Client: The target is a DUF2691 family protein from Flavobacterium.

Target sequence: MIIKKIIIAGKSDETVLSITLKDILYCIDNPSSYKWNLLWIEGIGTYEDSILDFEAKINELNNGIQFEFDELIKLSDSMHQILELTLIADLKVEKLIRYETDTQMYKNCKYVIELIDSCFWEFTSSDINTIEIIKQKFDGVFDVENVNFLSL

Starting minibinder: MKEALEALIEYFKENPKVGEAFFKKLKELLTDPEKRERYLAQVPQQQDRIARYGGEFLNILKFFLLYFIKIFGNQ

Modelled complex:
Amino acid sequence: MIIKKIIIAGKSDETVLSITLKDILYCIDNPSSYKWNLLWIEGIGTYEDSILDFEAKINELNNGIQFEFDELIKLSDSMHQILELTLIADLKVEKLIRYETDTQMYKNCKYVIELIDSCFWEFTSSDINTIEIIKQKFDGVFDVENVNFLSL
Amino acid sequence: MKEALEALIEYFKENPKVGEAFFKKLKELLTDPEKRERYLAQVPQQQDRIARYGGEFLNILKFFLLYFIKIFGNQ
């Protein structure tokens, strides 16, 4: 099984990254067939009455919260700027847990979508076709060759 | 600092919905000590991921949220 990670940084002249979670999710073939768990979120938006309570609910639950794909799209639309995010997906719901290491998470989940430092996305998957679609669609997409993967 | 604040103000002028949401979140942080402490406890939990690339925490929106909490939240 080949697992690849890419960075999606966008255009270098942007004050804040304009590529949204929705933009990335729409690159995945048949995304509603997967189970999705949001493990971490921080953002600027209007998703619920209190964004702070929403963040705490996600961040404090053992395995985050499961979202339907349509709910993820609504989340993306209402979060004007996501600052931190960890989102995992697989066909098997039992794989959607908090792992002790990121390496375990990358090995066990079909998709791992992360927003790091509020500056760029990381997309990790064995779905090489989707990775190629992302590379063609967005500016500032780079392969991650040796960042913490040497222990794999 | 002055240049970073000017950049933030210009960003909010170009993105008024982000500005409205930013100040709503900030107001909640400044007026509710329990939510403020809960939010501040979250900040260190991401440091291992931030350090992955040798980077510092530099997002302008997150920086100013923390900065304003420090200046006004302890009054």
């Amino acid at each position: 099984m080949i697992i690849k990670k890419i960075i999606i940084a966008g255009k270098s002249d942007e004050t804040v990254l304009s590529i949204t979670l929705k933009d990335i999710l729409y690159c995945i073939d048949n995304p509603s067939s997967y189970k999705w768990n949001l493990l971490w979120i921080e953002g600027i938006g209007t998703y619920e009455d209190s964004i702070l309570d929403f963040e705490a609910k996600i961040n404090e639950l053992n395995n985050g919260i499961q979202f339907e794909f349509d709910e993820l799209i609504k989340l993306s639309d209402s979060m004007h700027q996501i600052l931190e995010l960890t989102l995992i997906a697989d066909l098997k719901v039992e794989k959607l847990i908090r792992y002790e290491t990121d390496t375990q998470m990358y090995k066990n989940c079909k998709y791992v979508i992360e927003l790091i430092d509020s500056c760029f996305w990381e997309f990790t998957s064995s779905d090489i076709n989707t990775i190629e679609i992302i590379k063609q669609k967005f500016d500032g997409v780079f392969d991650v060759e040796n960042v913490n993967f040497l222990s794999l | 600092m002055k240049e970073a604040l000017e950049a933030l103000i210009e960003y909010f002028k170009e993105n008024p919905k982000v500005g409205e949401a930013f100040f709503k979140k900030l107001k909640e942080l400044l007026t509710d000590p329990e939510k403020r402490e809960r939010y501040l406890a979250q900040v260190p939990q991401q440091q291992d991921r931030i350090a992955r690339y040798g980077g510092e925490f530099l997002n302008i929106l997150k920086f100013f949220l923390l900065y304003f909490i420090k200046i006004f939240g302890n009054q």

Consultant: All structures and binding outcomes here are computed, and none comes from an experiment.

Client: The first mutant is Leu29Ile + Gln42Thr + Leu61Lys. Binder Leu29 rests on target Leu52, Gln42 meets target Trp40 and Asn59, and Leu61 lies against target Gln81 and Leu83. What happens?

Consultant: It is expected to reduce affinity, so the starting design remains the current lead. Ile29 keeps its contact, but Thr42 loses the hydrogen bond to Asn59, and Lys61 moves to target Cys119 as the binder shifts. Putting a charge in place of a packed leucine may contribute.

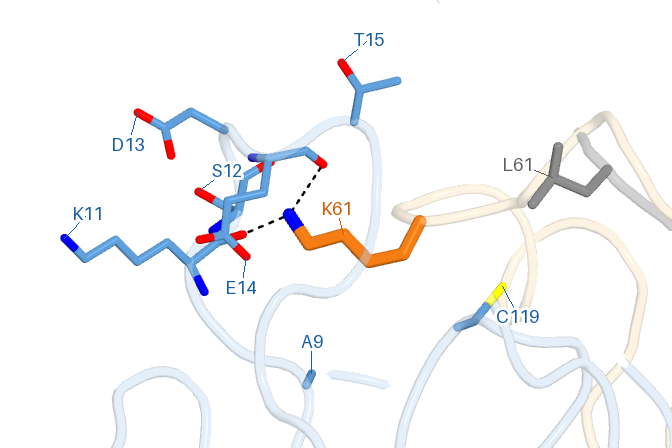
Leu61Lys near target Ala9, Lys11 and Cys119, with the old side chain gray, the new one orange and target residues blue. The close-ups each come from a single predicted structure, whose polar contacts are dashed; a bond that most other predictions lack is treated as absent in the text.

Client: What about Leu58Arg? This loop leucine only grazes target Asp117.

Consultant: The change is expected to enhance affinity and enters the current lead. Arg58 hydrogen-bonds to the backbone of target Ala9, Lys11 and Cys119 and lies along Val16 and Leu17. Its reach and hydrogen-bond donors probably outweigh the bonds that binder Arg49 loses to target Leu85 and Thr86.

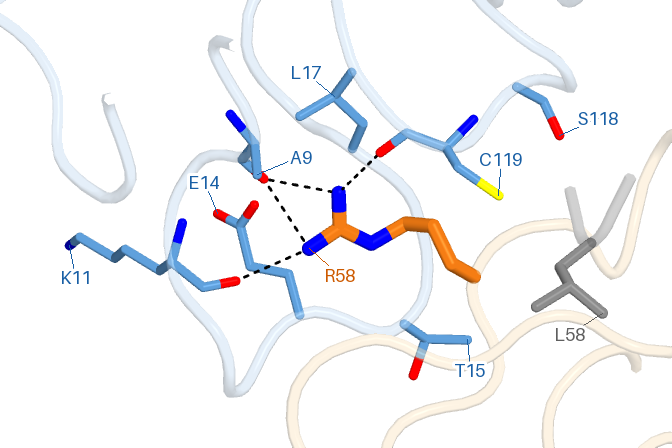
Leu58Arg with target Ala9, Lys11, Leu17 and Cys119.

Client: Next is Tyr11Val + Glu28Phe + Glu56Arg. Tyr11 touches target Val16, Glu28 meets target Ser50 and Leu52, and loop residue Glu56 lies by target Asp13 and Glu14, hydrogen-bonding to Thr15.

Consultant: A large reduction in affinity is expected. Val11 and Phe28 retain nonpolar contacts, but the bond to Ser50 goes, and Arg56 finds no stable partner despite the target's acidic loop. The lost hydrogen bonds may explain it.

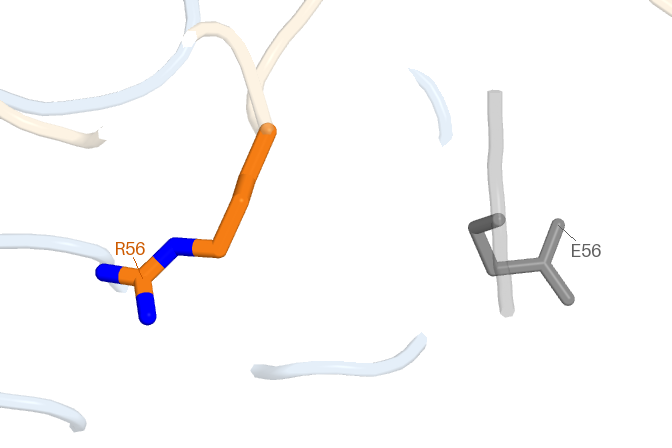
Glu56Arg, with no target residue close enough to show.

Client: And Phe22Tyr + Arg38Gln + Lys62Ser? Phe22 sits on target Ile44, Arg38 pairs with target Asp53, and Lys62 with target Glu42 and Glu84.

Consultant: Together they are expected to reduce affinity sharply. Tyr22 adds a hydrogen bond to the backbone of target Gly43, but Gln38 and Ser62 disengage and the binder shifts. Short, neutral side chains cannot replace those salt bridges, which is a likely cost.

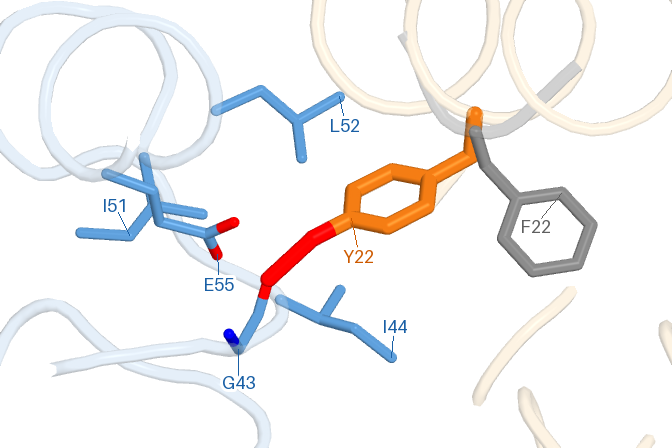
Phe22Tyr with target Gly43, Ile44 and Leu52.

Client: What does Gly54Val do? The glycine is in the binder's loop, just brushing target Ser12.

Consultant: Expected affinity falls steeply, and no reliable binding arrangement emerges. Glycine can adopt backbone angles that branched valine cannot, so the change may distort or crowd the loop.

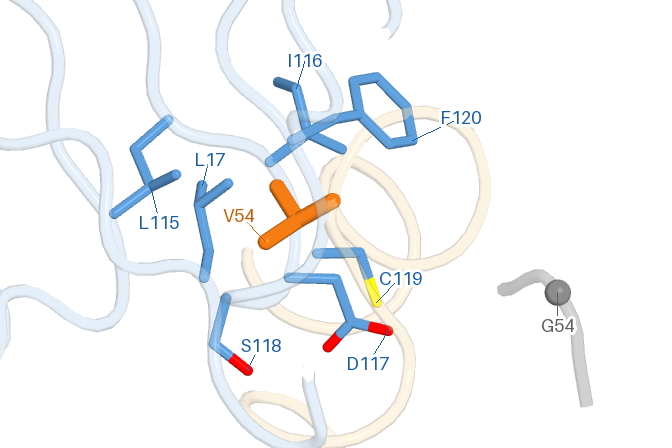
Gly54Val with target Ile116, Asp117 and Phe120.

Client: Consider Lys24Gln + Lys25Leu + Arg38Ile. Lys24 bonds to the backbone of target Asp49. Lys25 bonds to that of target Gly43, lies on Ile51 and Leu52 and pairs with Glu55. Arg38 pairs with target Asp53.

Consultant: This mutant is expected to reduce affinity greatly. Its placement is too uncertain to read new contacts, but stripping positive charge from opposite an acidic surface is a plausible cause.

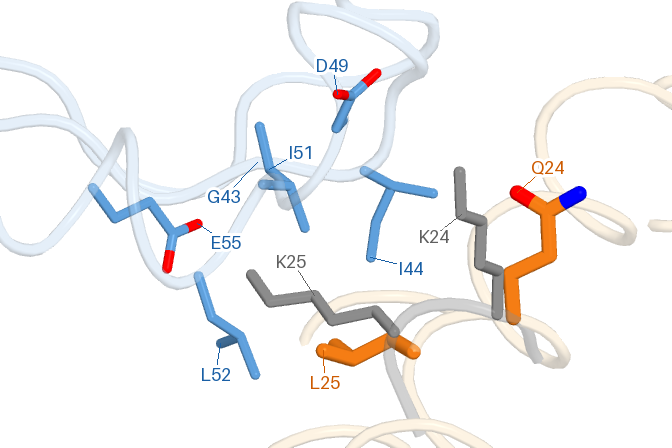
Lys25Leu and Lys24Gln with target Asp49, Leu52 and Glu55.

Client: How about Leu29Tyr + Lys35Leu + Arg58Ala? Leu29 and Lys35 both touch target Leu52, Lys35 also pairs with Asp53, and Arg58 bonds to the target backbone around Ala9.

Consultant: Much lower affinity is expected, with no dependable model of the complex. Alanine cannot make Arg58's side-chain bonds, leucine cannot form a salt bridge, and tyrosine may crowd Leu52. Their shares cannot be separated.

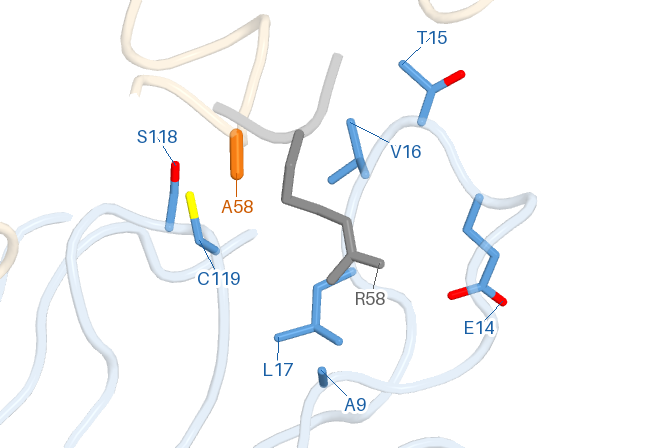
Arg58Ala with target Ala9, Val16, Leu17 and Cys119.

Client: Now Tyr11Gln + Tyr53Lys + Lys62Arg. Tyr11 touches target Val16, Tyr53 lies along target Ala9 to Ser12, and Lys62 pairs with target Glu42 and Glu84.

Consultant: These changes are expected to enhance affinity greatly, and all join the current lead. Gln11 keeps Val16 and hydrogen-bonds to target Gln81. Lys53 forms salt bridges with target Asp102, Glu114 and Glu122 and bonds to Tyr106, despite target Lys5 nearby. Arg62 keeps the old pairings and adds target Asp117 and Leu83, while binder Arg58 leaves Cys119. Better charge matching probably helps, though no change can be credited alone.

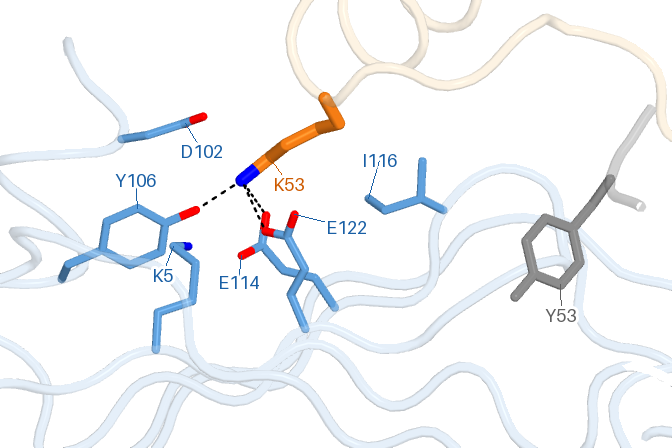
Tyr53Lys with target Lys5, Asp102, Tyr106, Glu114 and Glu122.

Client: What of Asp48Glu, in the third helix, where the aspartate has no lasting target contact?

Consultant: Affinity is expected to stay about the same, and the current lead is kept. Glu48 has the same charge and likewise finds no partner.

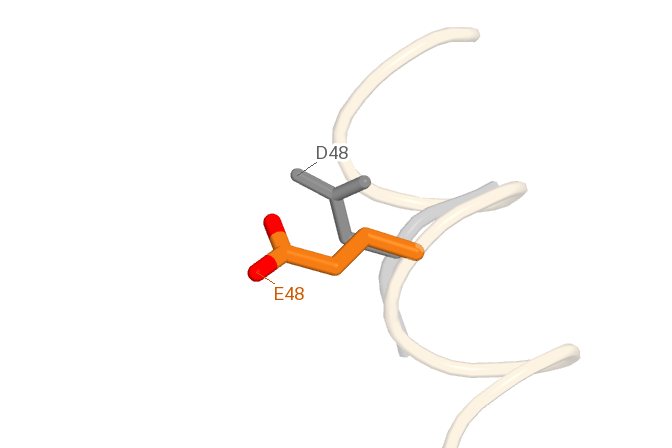
Asp48Glu, with no target residue near enough to draw.

Client: Then Lys27Asp + Gly54Val + Glu56Asn? In the current lead, Lys27 and Gly54 are clear of the target, and Glu56 skims target Asp117.

Consultant: The mutant is expected to reduce affinity. Asp27 stays free, while Val54 and Asn56 only brush the target around Ser12. Binder Arg58 gains backbone bonds, but Ile50 loses target Glu84 and Asp117. A loop disturbed by valine could be responsible.

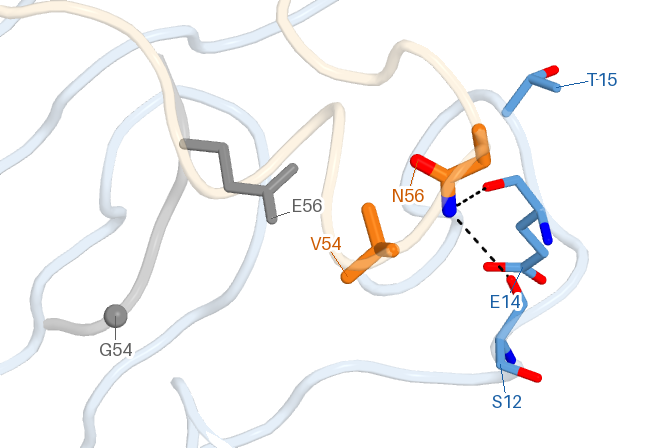
Glu56Asn and Gly54Val with target Ser12, Glu14 and Thr15.

Client: Suppose the same loop changes accompany one at Ala7, a first-helix residue without target contacts: Ala7Leu + Gly54Val + Glu56Asn.

Consultant: Here the expected reduction in affinity is large. Leu7 reaches target Thr15, but neither new loop residue engages, and binder Arg49 loses target Glu84 and Leu85 while gaining Asp102. The loop may again be unsettling its neighbors.

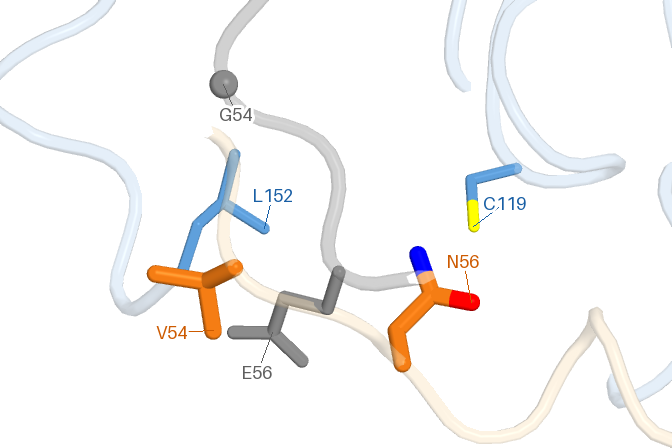
Gly54Val and Glu56Asn with target Cys119 and Leu152.

Client: And Gly73Glu? That glycine is near the end of the last helix and has no target partner.

Consultant: It is expected to leave affinity essentially unchanged and is not carried forward. Glu73 also stays off the interface, which probably explains the tolerance.

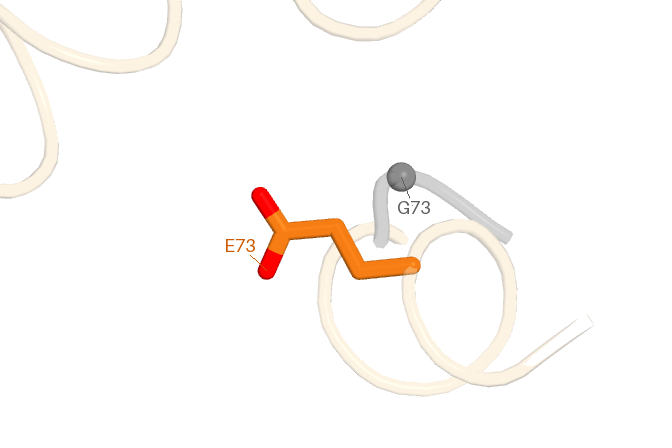
Gly73Glu, with no target residue within drawing range.

Client: Take Glu6Lys + Gly54Val + Lys70Tyr. None of the old residues holds on to the target.

Consultant: Affinity is expected to drop substantially. The new residues make no stable contacts either, yet binder Lys24, Arg38 and Gln46 lose interactions. Direct contacts don't explain this, but Val54 is suspect, since it also lowers predicted affinity alone.

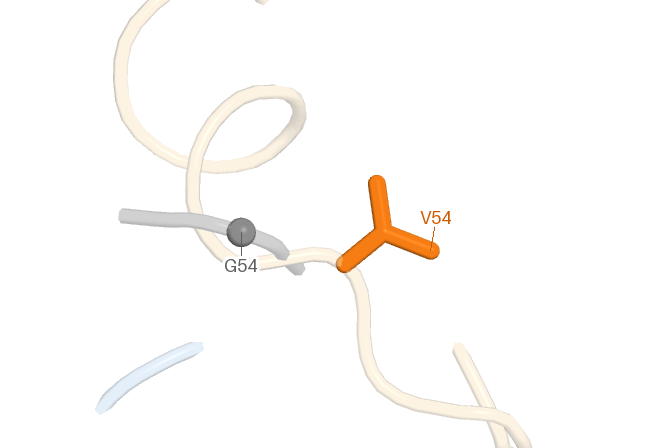
Gly54Val, with no target residue close enough to appear.

Client: What about Gly19Ala + Lys24Val + Glu56Asn? Gly19 has no target contact, Lys24 forms a salt bridge and hydrogen bond with target Asp49, and Glu56 skims target Asp117.

Consultant: Little change in affinity is expected, so the current lead stands. Ala19 stays free, Asn56 still grazes Asp117, and Val24 gives up Asp49. That pairing seems dispensable, and the tolerance of Asn56 points further toward Val54 in the earlier loop mutants.

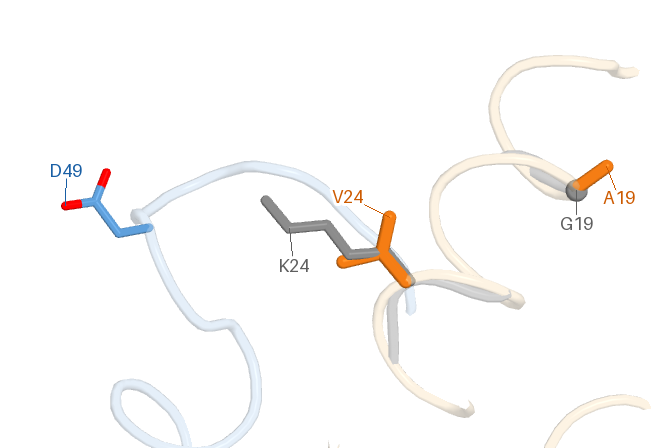
Lys24Val and Gly19Ala with target Asp49.

Client: Next, Lys25Ala + Gln46Leu + Leu65Glu. Lys25 links target Gly43, Ile51, Leu52 and Glu55. Gln46 rests on target Trp40 and bonds to Glu42, and Leu65 lightly touches target Ile44.

Consultant: This is expected to reduce affinity severely, and the binder finds no convincing position. Alanine lacks lysine's reach and charge, leucine cannot make Gln46's bond, and Glu65 may bring a charge against nonpolar Ile44. Any of these could contribute.

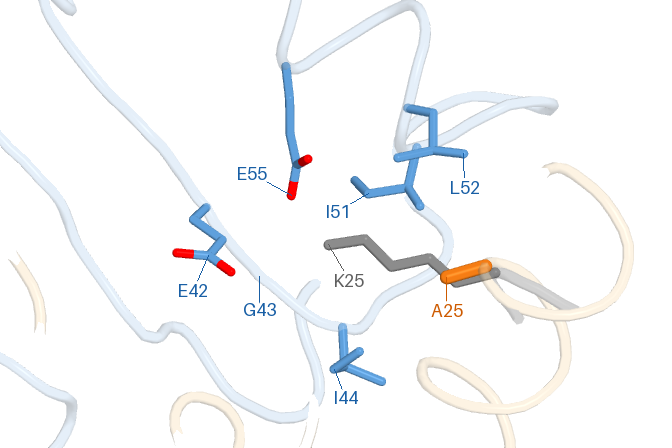
Lys25Ala with target Gly43, Ile51, Leu52 and Glu55.

Client: How does Lys25Tyr + Ile50Thr + Asn59Asp fare? Lys25 has those same partners, Ile50 lies against target Glu84 and Asp117, and binder Asn59 hydrogen-bonds to target Gln81, Asp117 and Ser118.

Consultant: A major loss of affinity is expected, again without a trustworthy complex. Tyrosine cannot replace the salt bridge to Glu55, threonine offers less packing surface, and Asp59 may be repelled by Asp117.

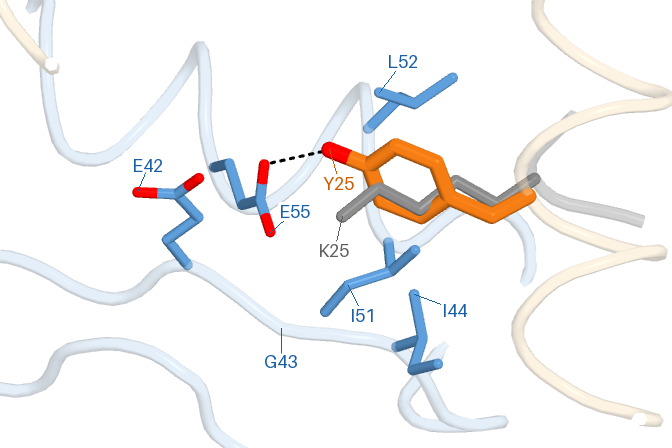
Lys25Tyr with target Gly43, Leu52 and Glu55.

Client: And Arg38Trp? In the current lead, this third-helix arginine lies against target Ala56 and Glu60.

Consultant: On its own it is expected to reduce affinity drastically, leaving the binder's placement unresolved. A rigid, neutral ring probably suits this acidic helix less well than a flexible, positive side chain, consistent with the mutants carrying Gln38 or Ile38.

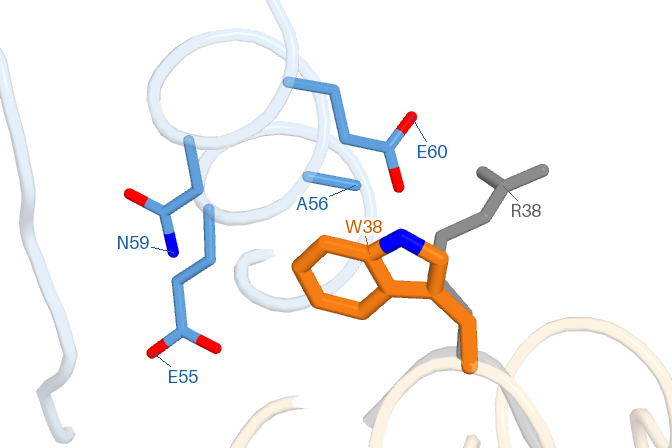
Arg38Trp with target Glu55, Ala56, Asn59 and Glu60.

Client: Which design comes out best overall?

Consultant: The one carrying Tyr11Gln + Tyr53Lys + Leu58Arg + Lys62Arg. Its interface is confidently modelled, and it is expected to enhance affinity greatly over the start.

Final sequence: MKEALEALIEQFKENPKVGEAFFKKLKELLTDPEKRERYLAQVPQQQDRIARKGGEFRNILRFFLLYFIKIFGNQ

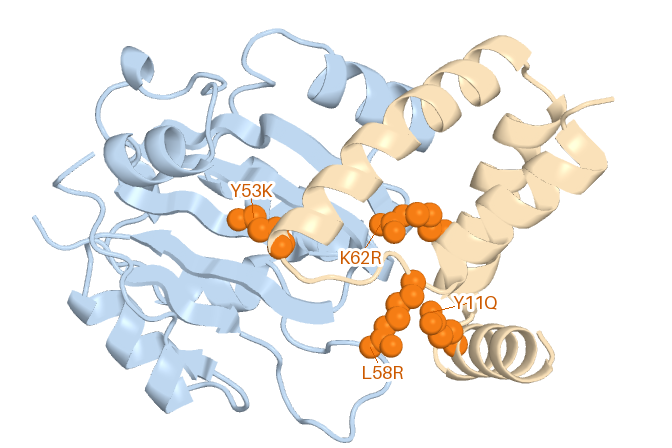
The final complex, with the target pale blue, the binder pale orange and side chains that differ from the start as orange spheres.

Client: What does this target want from a binder?

Consultant: The predictions favor long, positive side chains facing its acidic patches. Binder Arg49, Arg52, Lys53 and Arg62 engage the patch formed by target Glu42, Glu84, Asp102, Glu114, Asp117 and Glu122. Binder Lys25, Lys35 and Arg38 line the target helix carrying Asp53, Glu55 and Glu60, although Lys25 and Lys35 are only changed in combinations.

Nonpolar binder residues fill in, with Ala21, Phe22 and Leu61 on target Ile44, and Leu29 and Tyr39 on target Leu52. Binder Gln42 and Gln46 cover target Trp40, while Gln11 and Asn59 hydrogen-bond to target Gln81. In the binder's loop, the predictions favor glycine at 54 and arginine at 58, though Arg58's only clear contact in the final model is a backbone bond to target Asp117.

They disfavor valine at 54, tryptophan at 38, and combinations that remove the charge at 25, 35 or 62. Binder positions 19, 24, 48 and 73 appear to tolerate the changes tried, without a predicted gain.